Researcher: The target is a DUF3168 domain-containing protein from Tetragenococcus halophilus, possibly just one domain of it. The site mixes aromatic rings with acidic and basic side chains, so a binder has to cover greasy surface without stranding the charges beside it.

The target sequence is MDFINAALPLVKFYNDTLDLFESVRANKLDSGAPLPALMVKQVDRTTIQLLVRADDDIEAMNLCEFIGNDIKRNFDRVKGINIFDIDFQTTPTPDLDEETDKPECWCYLDIKYFEN

The starting design, a 94-residue helical minibinder, is SERRRRSFKELFKDISDEQIDKFMEALADAFDEFMDELDASGEELSEAELNNKALKALFKAAEKFAKDNGVELDVDLNEFMQVMGLGADELYNQ

Here is the predicted structure of the unmutated complex.
């Protein structure tokens, strides 16, 4: 049985409405992705991961925190999915992409939604 | 969000801002409980079956909330499911 992937509507929303990222992608970031980049990954039916990669560790952290809070504020504007609640499961966590040596920051969000 | 908050207020004849905040928390808790029970059961549901069962569980939570807090629910199950199943853009049709 098919299920909706929340990552795709969110990627489309942020590509269409914000100019904060040079690239926004679902599920993975290629090593050559233009930075700063946002990845939205569907971890399971109720969990998504947000990951920001940037040239600067402070930038990655600030953008990750910003986008997590922005999604909590604006999830009802996302088309193609009926989200009724989003909250942080984890706080923004700094990291490093070992392939590119670029700073990253990620968080997990609990997402409650229904298919259209 | 303010749009979702407004649509939730429409489920009731009269509800305060404080009560609607508690209601939204109650719905989130009911959804978490439903998903925990589903995971524990090992039952495999289609998204349609999940949506239907989850919405019924949420409606039961809405009925309980209304009773416990002395507010009047202004929708039946079908109307509740329509409100919860509509996206924000459908509520503010352009």
């Amino acid at each position: 049985m098919d299920f909706i992937n929340a990552a795709l509507p969110l990627v489309k929303f942020y590509n269409d409405t914000l100019d904060l990222f040079e690239s926004v992608r679902a599920n993975k970031l290629d090593s050559g992705a233009p930075l700063p980049a946002l990845m939205v990954k569907q971890v399971d039916r109720t969990t998504i991961q947000l990951l920001v990669r940037a040239d600067d560790d402070i930038e990655a952290m600030n953008l990750c925190e910003f986008i997590g809070n922005d999604i909590k504020r604006n999830f009802d504007r996302v088309k193609g999915i009926n989200i009724f609640d989003i909250d942080f499961q984890t706080t923004p966590t700094p990291d490093l992409d070992e392939e590119t040596d670029k700073p990253e920051c990620w968080c997990y969000l609990d997402i409650k939604y229904f298919e259209n | 969000s303010e749009r979702r908050r407004r649509s939730f207020k429409e489920l009731f004849k009269d509800i305060s801002d404080e009560q609607i905040d508690k209601f939204m928390e109650a719905l989130a808790d009911a959804f978490d409980e439903f998903m925990d029970e589903l995971d524990a059961s090992g039952e495999e549901l289609s998204e349609a079956e999940l949506n239907n069962k989850a919405l019924k569980a949420l409606f039961k939570a809405a009925e309980k909330f209304a009773k416990d807090n002395g507010v009047e629910l202004d929708v039946d199950l079908n109307e509740f499911m329509q409100v919860m199943g509509l996206g924000a853009d459908e509520l503010y049709n352009q």

How do they fit together?

Modeller: All structures and outcomes here are computed rather than measured, with each effect coming from a comparison of predicted interfaces. Binder helices 2 and 3 lie against the target's strand residues Phe84, Lys112 and Phe114. The binder's N-terminus meets a target helix at Phe75 and Asp76, while the loops holding the target's Arg45 and Glu115 border helix 3. Each step modifies the incumbent, meaning the best design so far.

Researcher: What does D32W do, in binder helix 2?

Modeller: The variant is predicted to bind more weakly. Asp32 forms a salt bridge with the target's Lys112, which a neutral, bulky tryptophan cannot make. Losing that pairing is a plausible cause, though the variant has no reliable placement on the target from which to read new contacts.

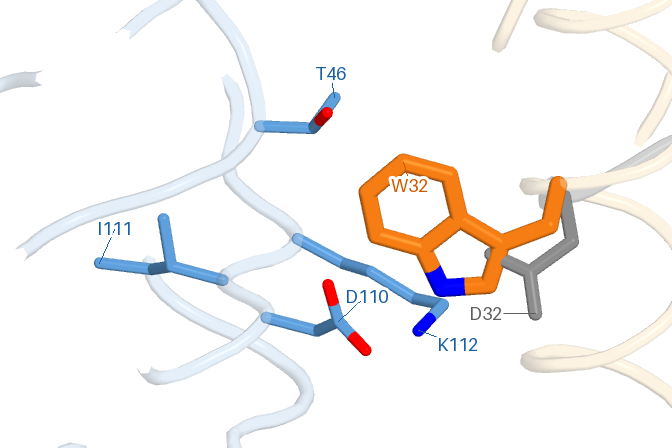
Binder substitution D32W near Thr46, Asp110 and Lys112, with the old side chain gray, the new one orange and target residues blue. In every panel, a dashed line is a polar contact in that particular model; the text follows the consensus of the predictions, so the two can differ.

Researcher: How about E2D in helix 1 together with S46Y in a binder loop?

Modeller: Weaker binding is predicted for the pair. Glu2 only grazes the target's Asp76, Ser46 has no consistent partner, and the variant's position is uncertain. The contacts don't explain the loss, and neither substitution can be singled out.

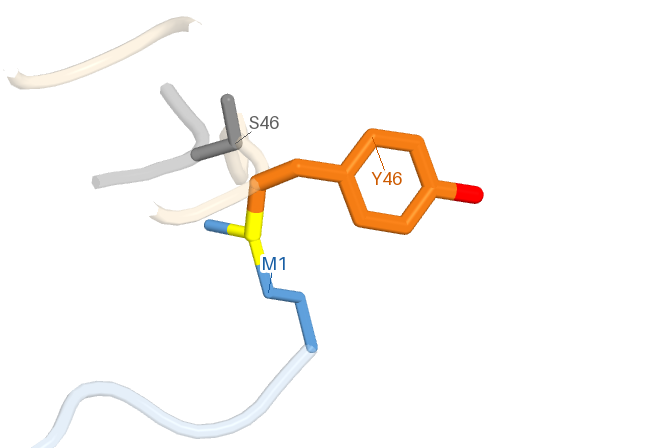
The S46Y substitution beside the target's Met1.

Researcher: And N51L, in helix 3?

Modeller: That is predicted to bind more weakly. Asn51 rests against the target's Phe114, so a hydrophobic leucine might seem a natural partner, yet the complex no longer takes a dependable shape. I infer that this spot, close to the target's Arg45 and Glu115, suits a polar side chain.

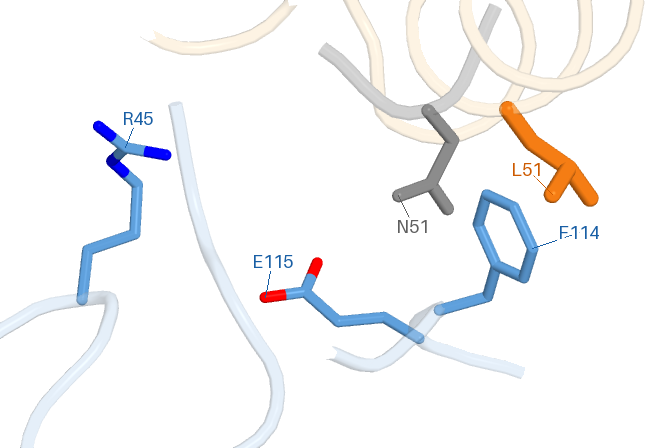
N51L with target residues Arg45, Phe114 and Glu115.

Researcher: What happens with F8E, in helix 1?

Modeller: Predicted binding is about the same. Phe8 touches the target's Phe84, whereas Glu8 has no lasting contact. The binder also loses the Arg3 backbone hydrogen bond to Asp76 and the contact of its Met84 with Phe84, while its Ala88 gains contacts with the target's Arg77 and Lys79. Either these shifts offset each other or Phe8 contributes little. The starting design remains the incumbent.

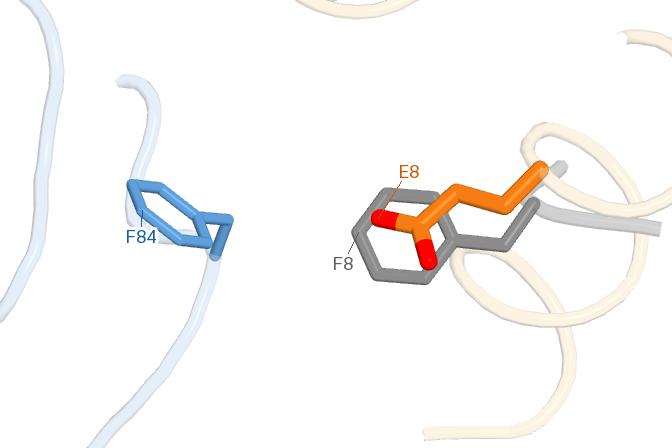
F8E next to the target's Phe84.

Researcher: Take A28F in helix 2 with A54S in helix 3.

Modeller: Together they are predicted to bind more weakly. Ala28 sits against the target's Lys112 and Ala54 against Phe114, and the variant finds no convincing fit. Phenylalanine may crowd the first spot, or serine may put an unsatisfied hydroxyl against the ring at the second. This step cannot separate the two.

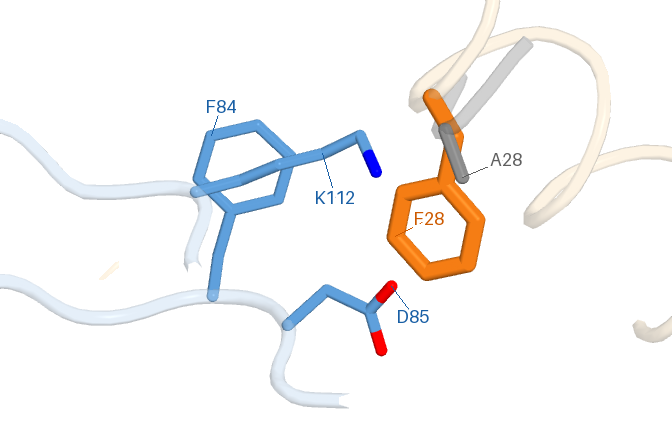
A28F among target residues Phe84, Asp85 and Lys112.

Researcher: What about R3K, in helix 1?

Modeller: It leaves predicted binding essentially unchanged, and is not kept. Arg3 hydrogen-bonds through its backbone to the target's Asp76 and lies near the like-charged Arg77. Lys3 keeps the positive charge but only brushes Asp76, and the binder's Ser1 loses touch with Phe75. Those details apparently count for little.

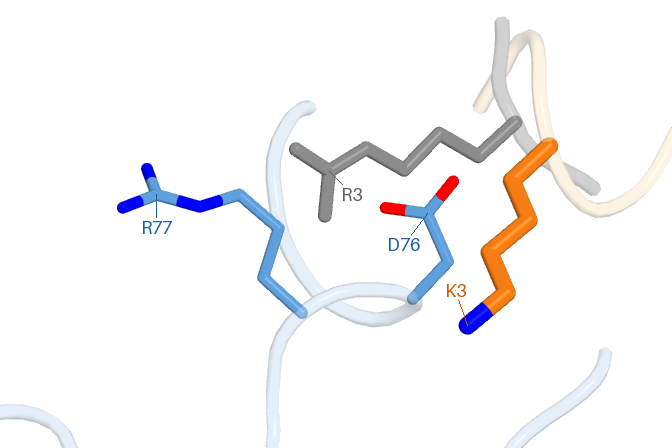
R3K alongside the target's Asp76 and Arg77.

Researcher: Suppose S46W and N51W go in together.

Modeller: The prediction is for weaker binding. Ser46 has no regular contact to lose, while Asn51 lies against the target's Phe114, and with both tryptophans the docking is unresolved. A large ring at 51 might be unwelcome, as leucine is, but the tryptophan at 46 could also be responsible.

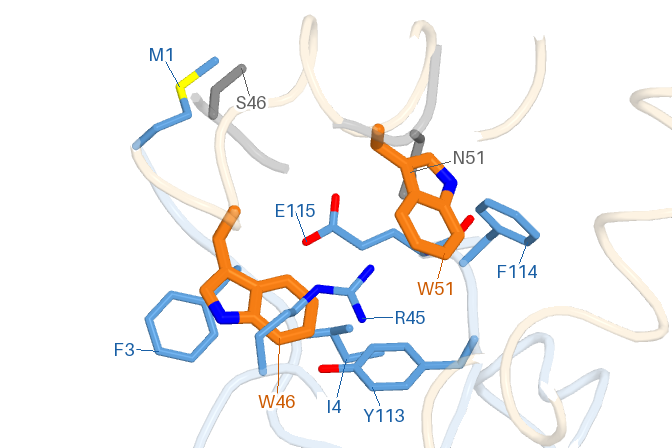
N51W and S46W with target residues including Phe3, Arg45, Phe114 and Glu115.

Researcher: How does D32H fare?

Modeller: This variant is predicted to bind more weakly, with no trustworthy bound arrangement. Histidine is polar and smaller than tryptophan, but it too lacks the negative charge that pairs Asp32 with the target's Lys112. Both results point to the salt bridge as the thing that matters.

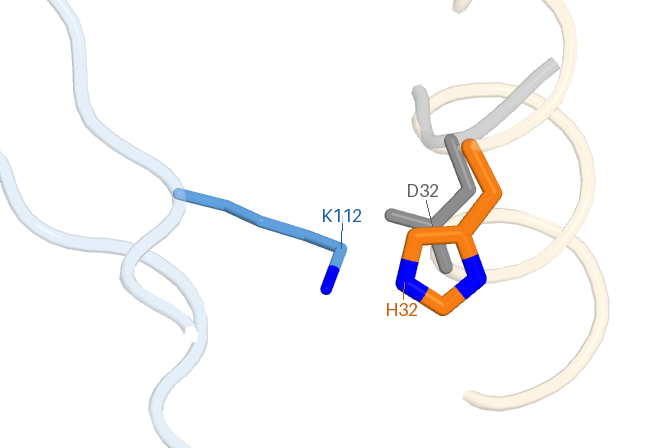
D32H opposite the target's Lys112.

Researcher: What does N51Q give?

Modeller: It is predicted to bind more tightly, and becomes the incumbent. Gln51 keeps the contact that Asn51 has with the target's Phe114, and also reaches Glu115, hydrogen-bonding to its backbone. The binder's Glu47 loses contact with Glu115, which may ease repulsion between the acids. The extra methylene seems to carry the amide to a partner that asparagine misses and that leucine cannot hydrogen-bond with.

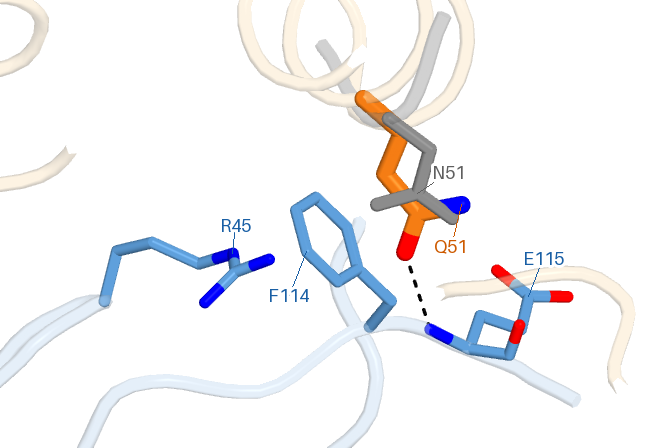
N51Q with the target's Arg45, Phe114 and Glu115.

Researcher: With Gln51 in place, what about its helix 3 neighbour, L50F?

Modeller: There is no appreciable change in predicted binding. Leu50 leans on the target's Arg45, and Phe50 does so while also reaching the target's Met1. Chain ends are often mobile, which may be why the added contact brings no benefit. Leucine stays.

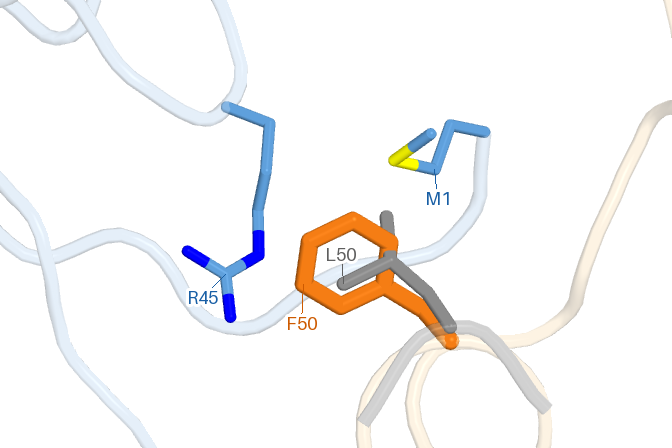
L50F near target residues Met1 and Arg45.

Researcher: And L86F, in the loop after helix 4?

Modeller: Binding is predicted to stay much as it is, so the incumbent stands. Leu86 skims the target's Glu115, and Phe86 skims Asn82 and Asn116 instead. Neither engages this polar edge closely, so a larger hydrophobic group presumably has little to gain.

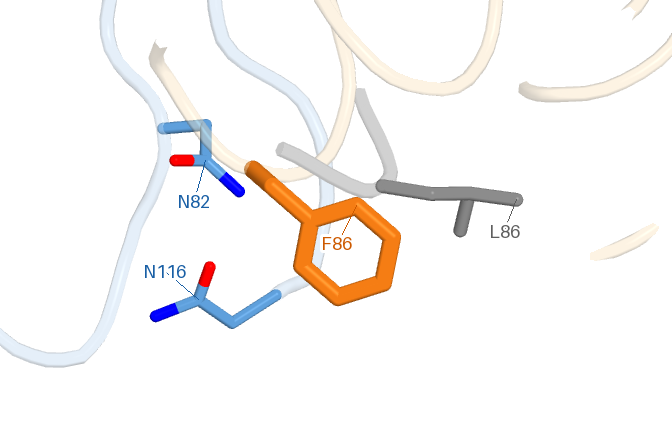
L86F beside the target's Asn82 and Asn116.

Researcher: What comes of F31W, in helix 2?

Modeller: The variant is predicted to bind about as well as the incumbent. Phe31 nestles among the target's Phe84, Lys112 and Phe114. Trp31 preserves those contacts and extends to Arg45, and the binder's Glu47 touches Glu115 again. There seems to be room for a larger aromatic ring but no net reward, and Phe31 is retained.

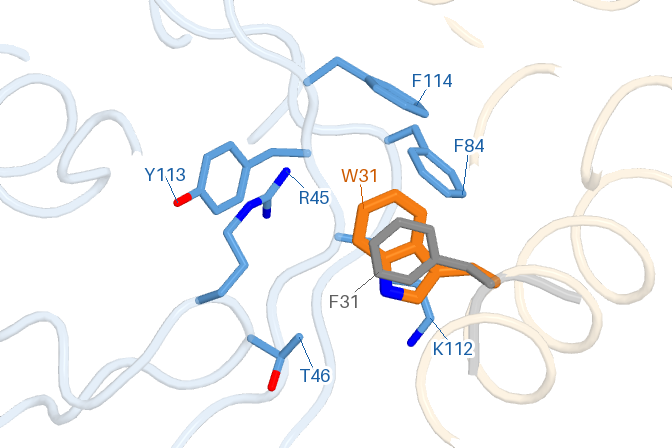
F31W surrounded by target residues including Arg45, Phe84, Lys112 and Phe114.

Researcher: How about S1M, at the binder's N-terminus?

Modeller: Much weaker binding is predicted. Ser1 lies against the target's Asp76, and with methionine the binder has no settled position. A small polar residue may suit this charged surface better than a long greasy one, although such a modest contact does not fully explain so large a loss.

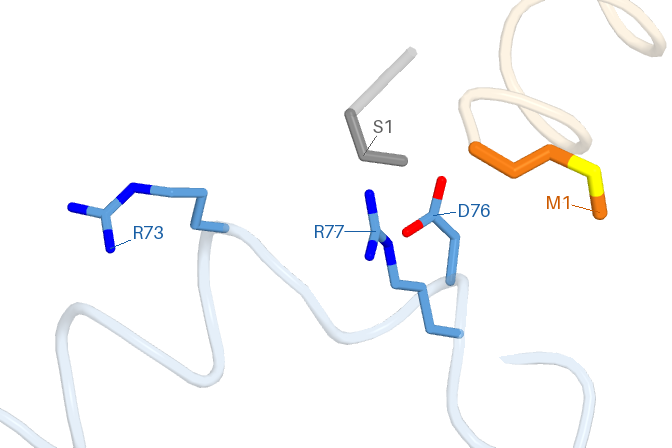
S1M near the target's Arg73, Asp76 and Arg77.

Researcher: What does F31V do?

Modeller: It is predicted to bind far more weakly, and no credible complex emerges. Valine is hydrophobic, but probably too short to span the target's Phe84, Lys112 and Phe114 as phenylalanine and tryptophan do. Its branching near the backbone also makes it a poorer helix former.

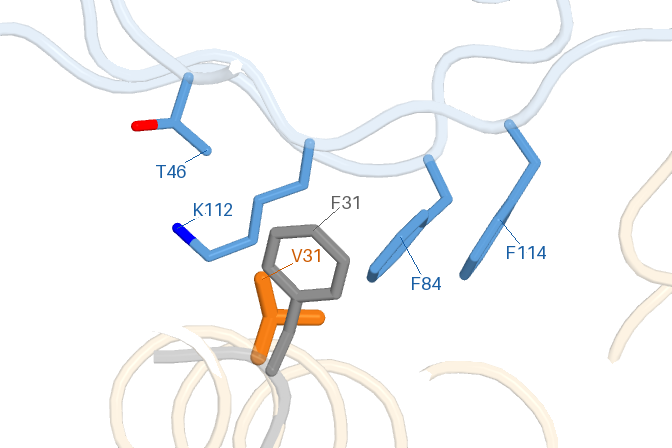
F31V with target residues Thr46, Phe84, Lys112 and Phe114.

Researcher: And L27Y, a turn earlier in helix 2?

Modeller: The prediction is for far weaker binding. Leu27 makes only glancing contact with the target's Phe84, and the tyrosine variant cannot be placed with confidence. That contact hardly accounts for the result. Perhaps the larger ring and its hydroxyl disturb the binder's own packing beside the interface.

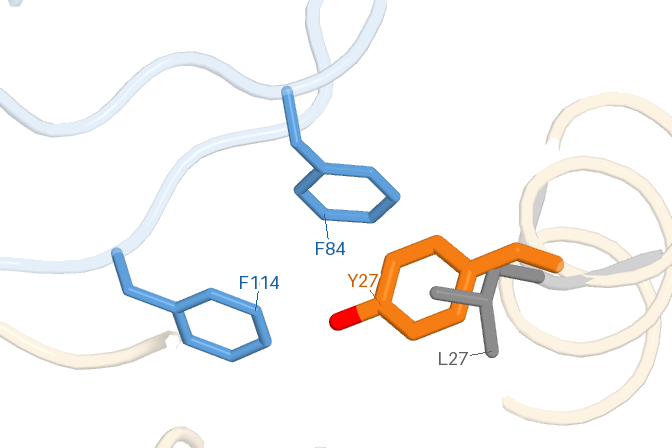
L27Y near the target's Phe84 and Phe114.

Researcher: What about F31R?

Modeller: This one is predicted to bind much more weakly, again without a well-defined complex. Arginine has length, but it would put a positive charge where Phe31 meets the target's Phe84 and Phe114, right beside Lys112. Taken with valine and tryptophan, it suggests that the position needs a large, uncharged ring.

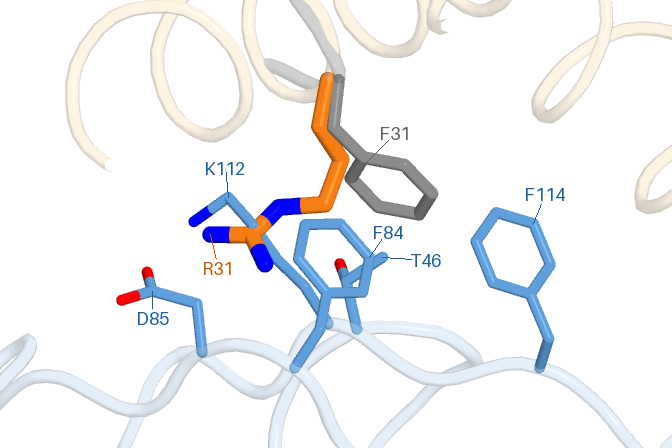
F31R among target residues including Phe84, Asp85, Lys112 and Phe114.

Researcher: Consider Q51M with V83H in helix 4.

Modeller: That combination is predicted to bind far more weakly, and its placement is unreliable. Methionine roughly matches glutamine in length but lacks the amide that bonds to the target's Glu115 backbone. This fits the other results at 51. However, Val83 has no persistent target contact and histidine there could upset the binder's fold, so the cause stays open.

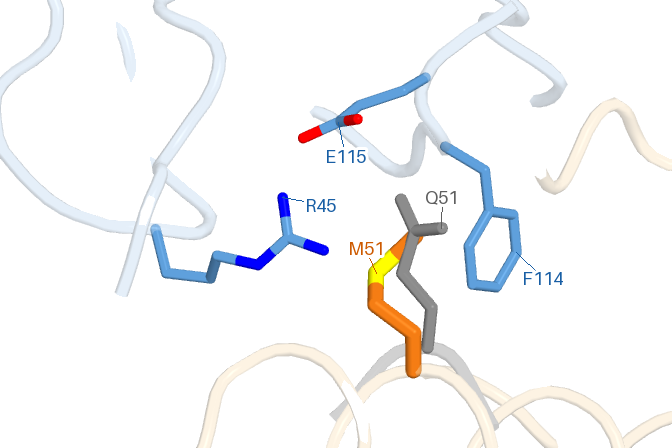
Q51M with target residues Arg45, Phe114 and Glu115.

Researcher: What happens with A28S in helix 2 and L55K in helix 3?

Modeller: The pair is predicted to bind far more tightly, and becomes the incumbent. Ala28 simply touches the target's Asp85 and Lys112. Ser28 hydrogen-bonds to both, with a further backbone-mediated bond to Lys112. Lys55 lies against the target's Phe114 as Leu55 does, presumably using the hydrocarbon part of its side chain.

Farther away, the binder's Ala88 gains contacts with Arg77 and Lys79, and its Tyr92 gains a hydrogen bond to Asp76, while Arg3 loses some packing against Asp76. Serine plausibly satisfies the charged neighbours at little cost in space, but neither substitution appears alone, so the credit belongs to the pair.

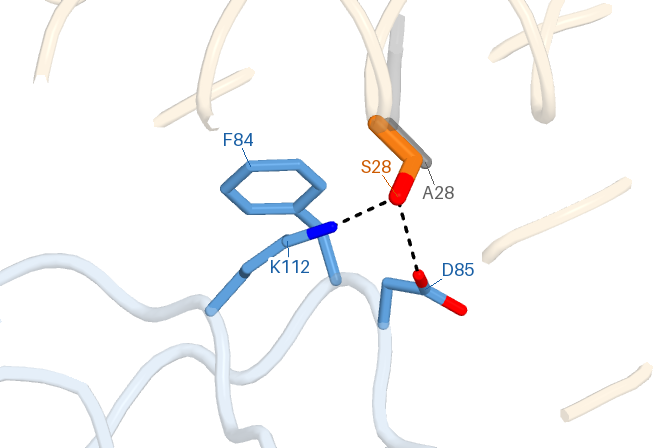
A28S with the target's Phe84, Asp85 and Lys112.

Researcher: Which design comes out best overall?

Modeller: The one carrying A28S, N51Q and L55K. It is predicted to bind far more tightly than the starting design, and its interface is modelled with confidence.

Its sequence is SERRRRSFKELFKDISDEQIDKFMEALSDAFDEFMDELDASGEELSEAELQNKAKKALFKAAEKFAKDNGVELDVDLNEFMQVMGLGADELYNQ

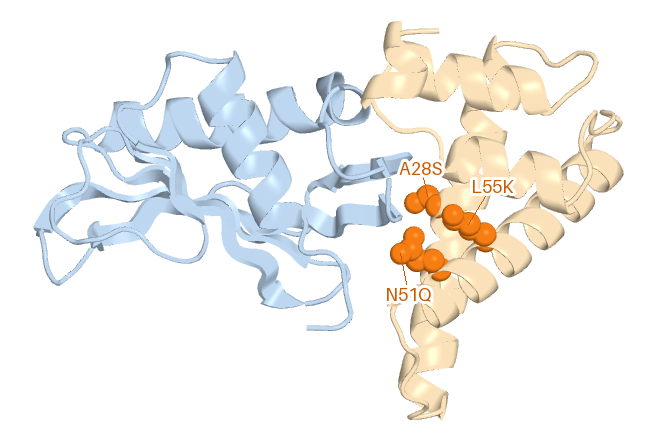
The whole final complex, with the target pale blue, the binder pale orange and side chains that differ from the start as orange spheres.

Researcher: So what does this target want from a binder?

Modeller: The predictions favor a hydrophobic centre with well-matched polar groups around it. The target's Phe84 and Phe114 are covered by binder residues including Phe31, Ala54, Leu58 and Met84. Position 31 needs a large aromatic side chain, either phenylalanine or tryptophan.

Around that centre, they favor an acid at binder position 32 to pair with the target's Lys112, and glutamine at 51 to reach the Glu115 backbone. Serine at 28, bonding to Asp85 and Lys112, is favored in combination with lysine at 55. The binder's N-terminus and Tyr92 hold the target's Asp76 region, with serine preferred to methionine at position 1.

The changes to avoid are a small or charged residue at 31, loss of the acid at 32, leucine in place of the amide at 51, and tyrosine at 27. Bulk at 28 is suspect, though seen only alongside another substitution. Larger rings at 50 and 86 bring no predicted gain, so extra surface appears to be worth less here than a polar group that meets its partner.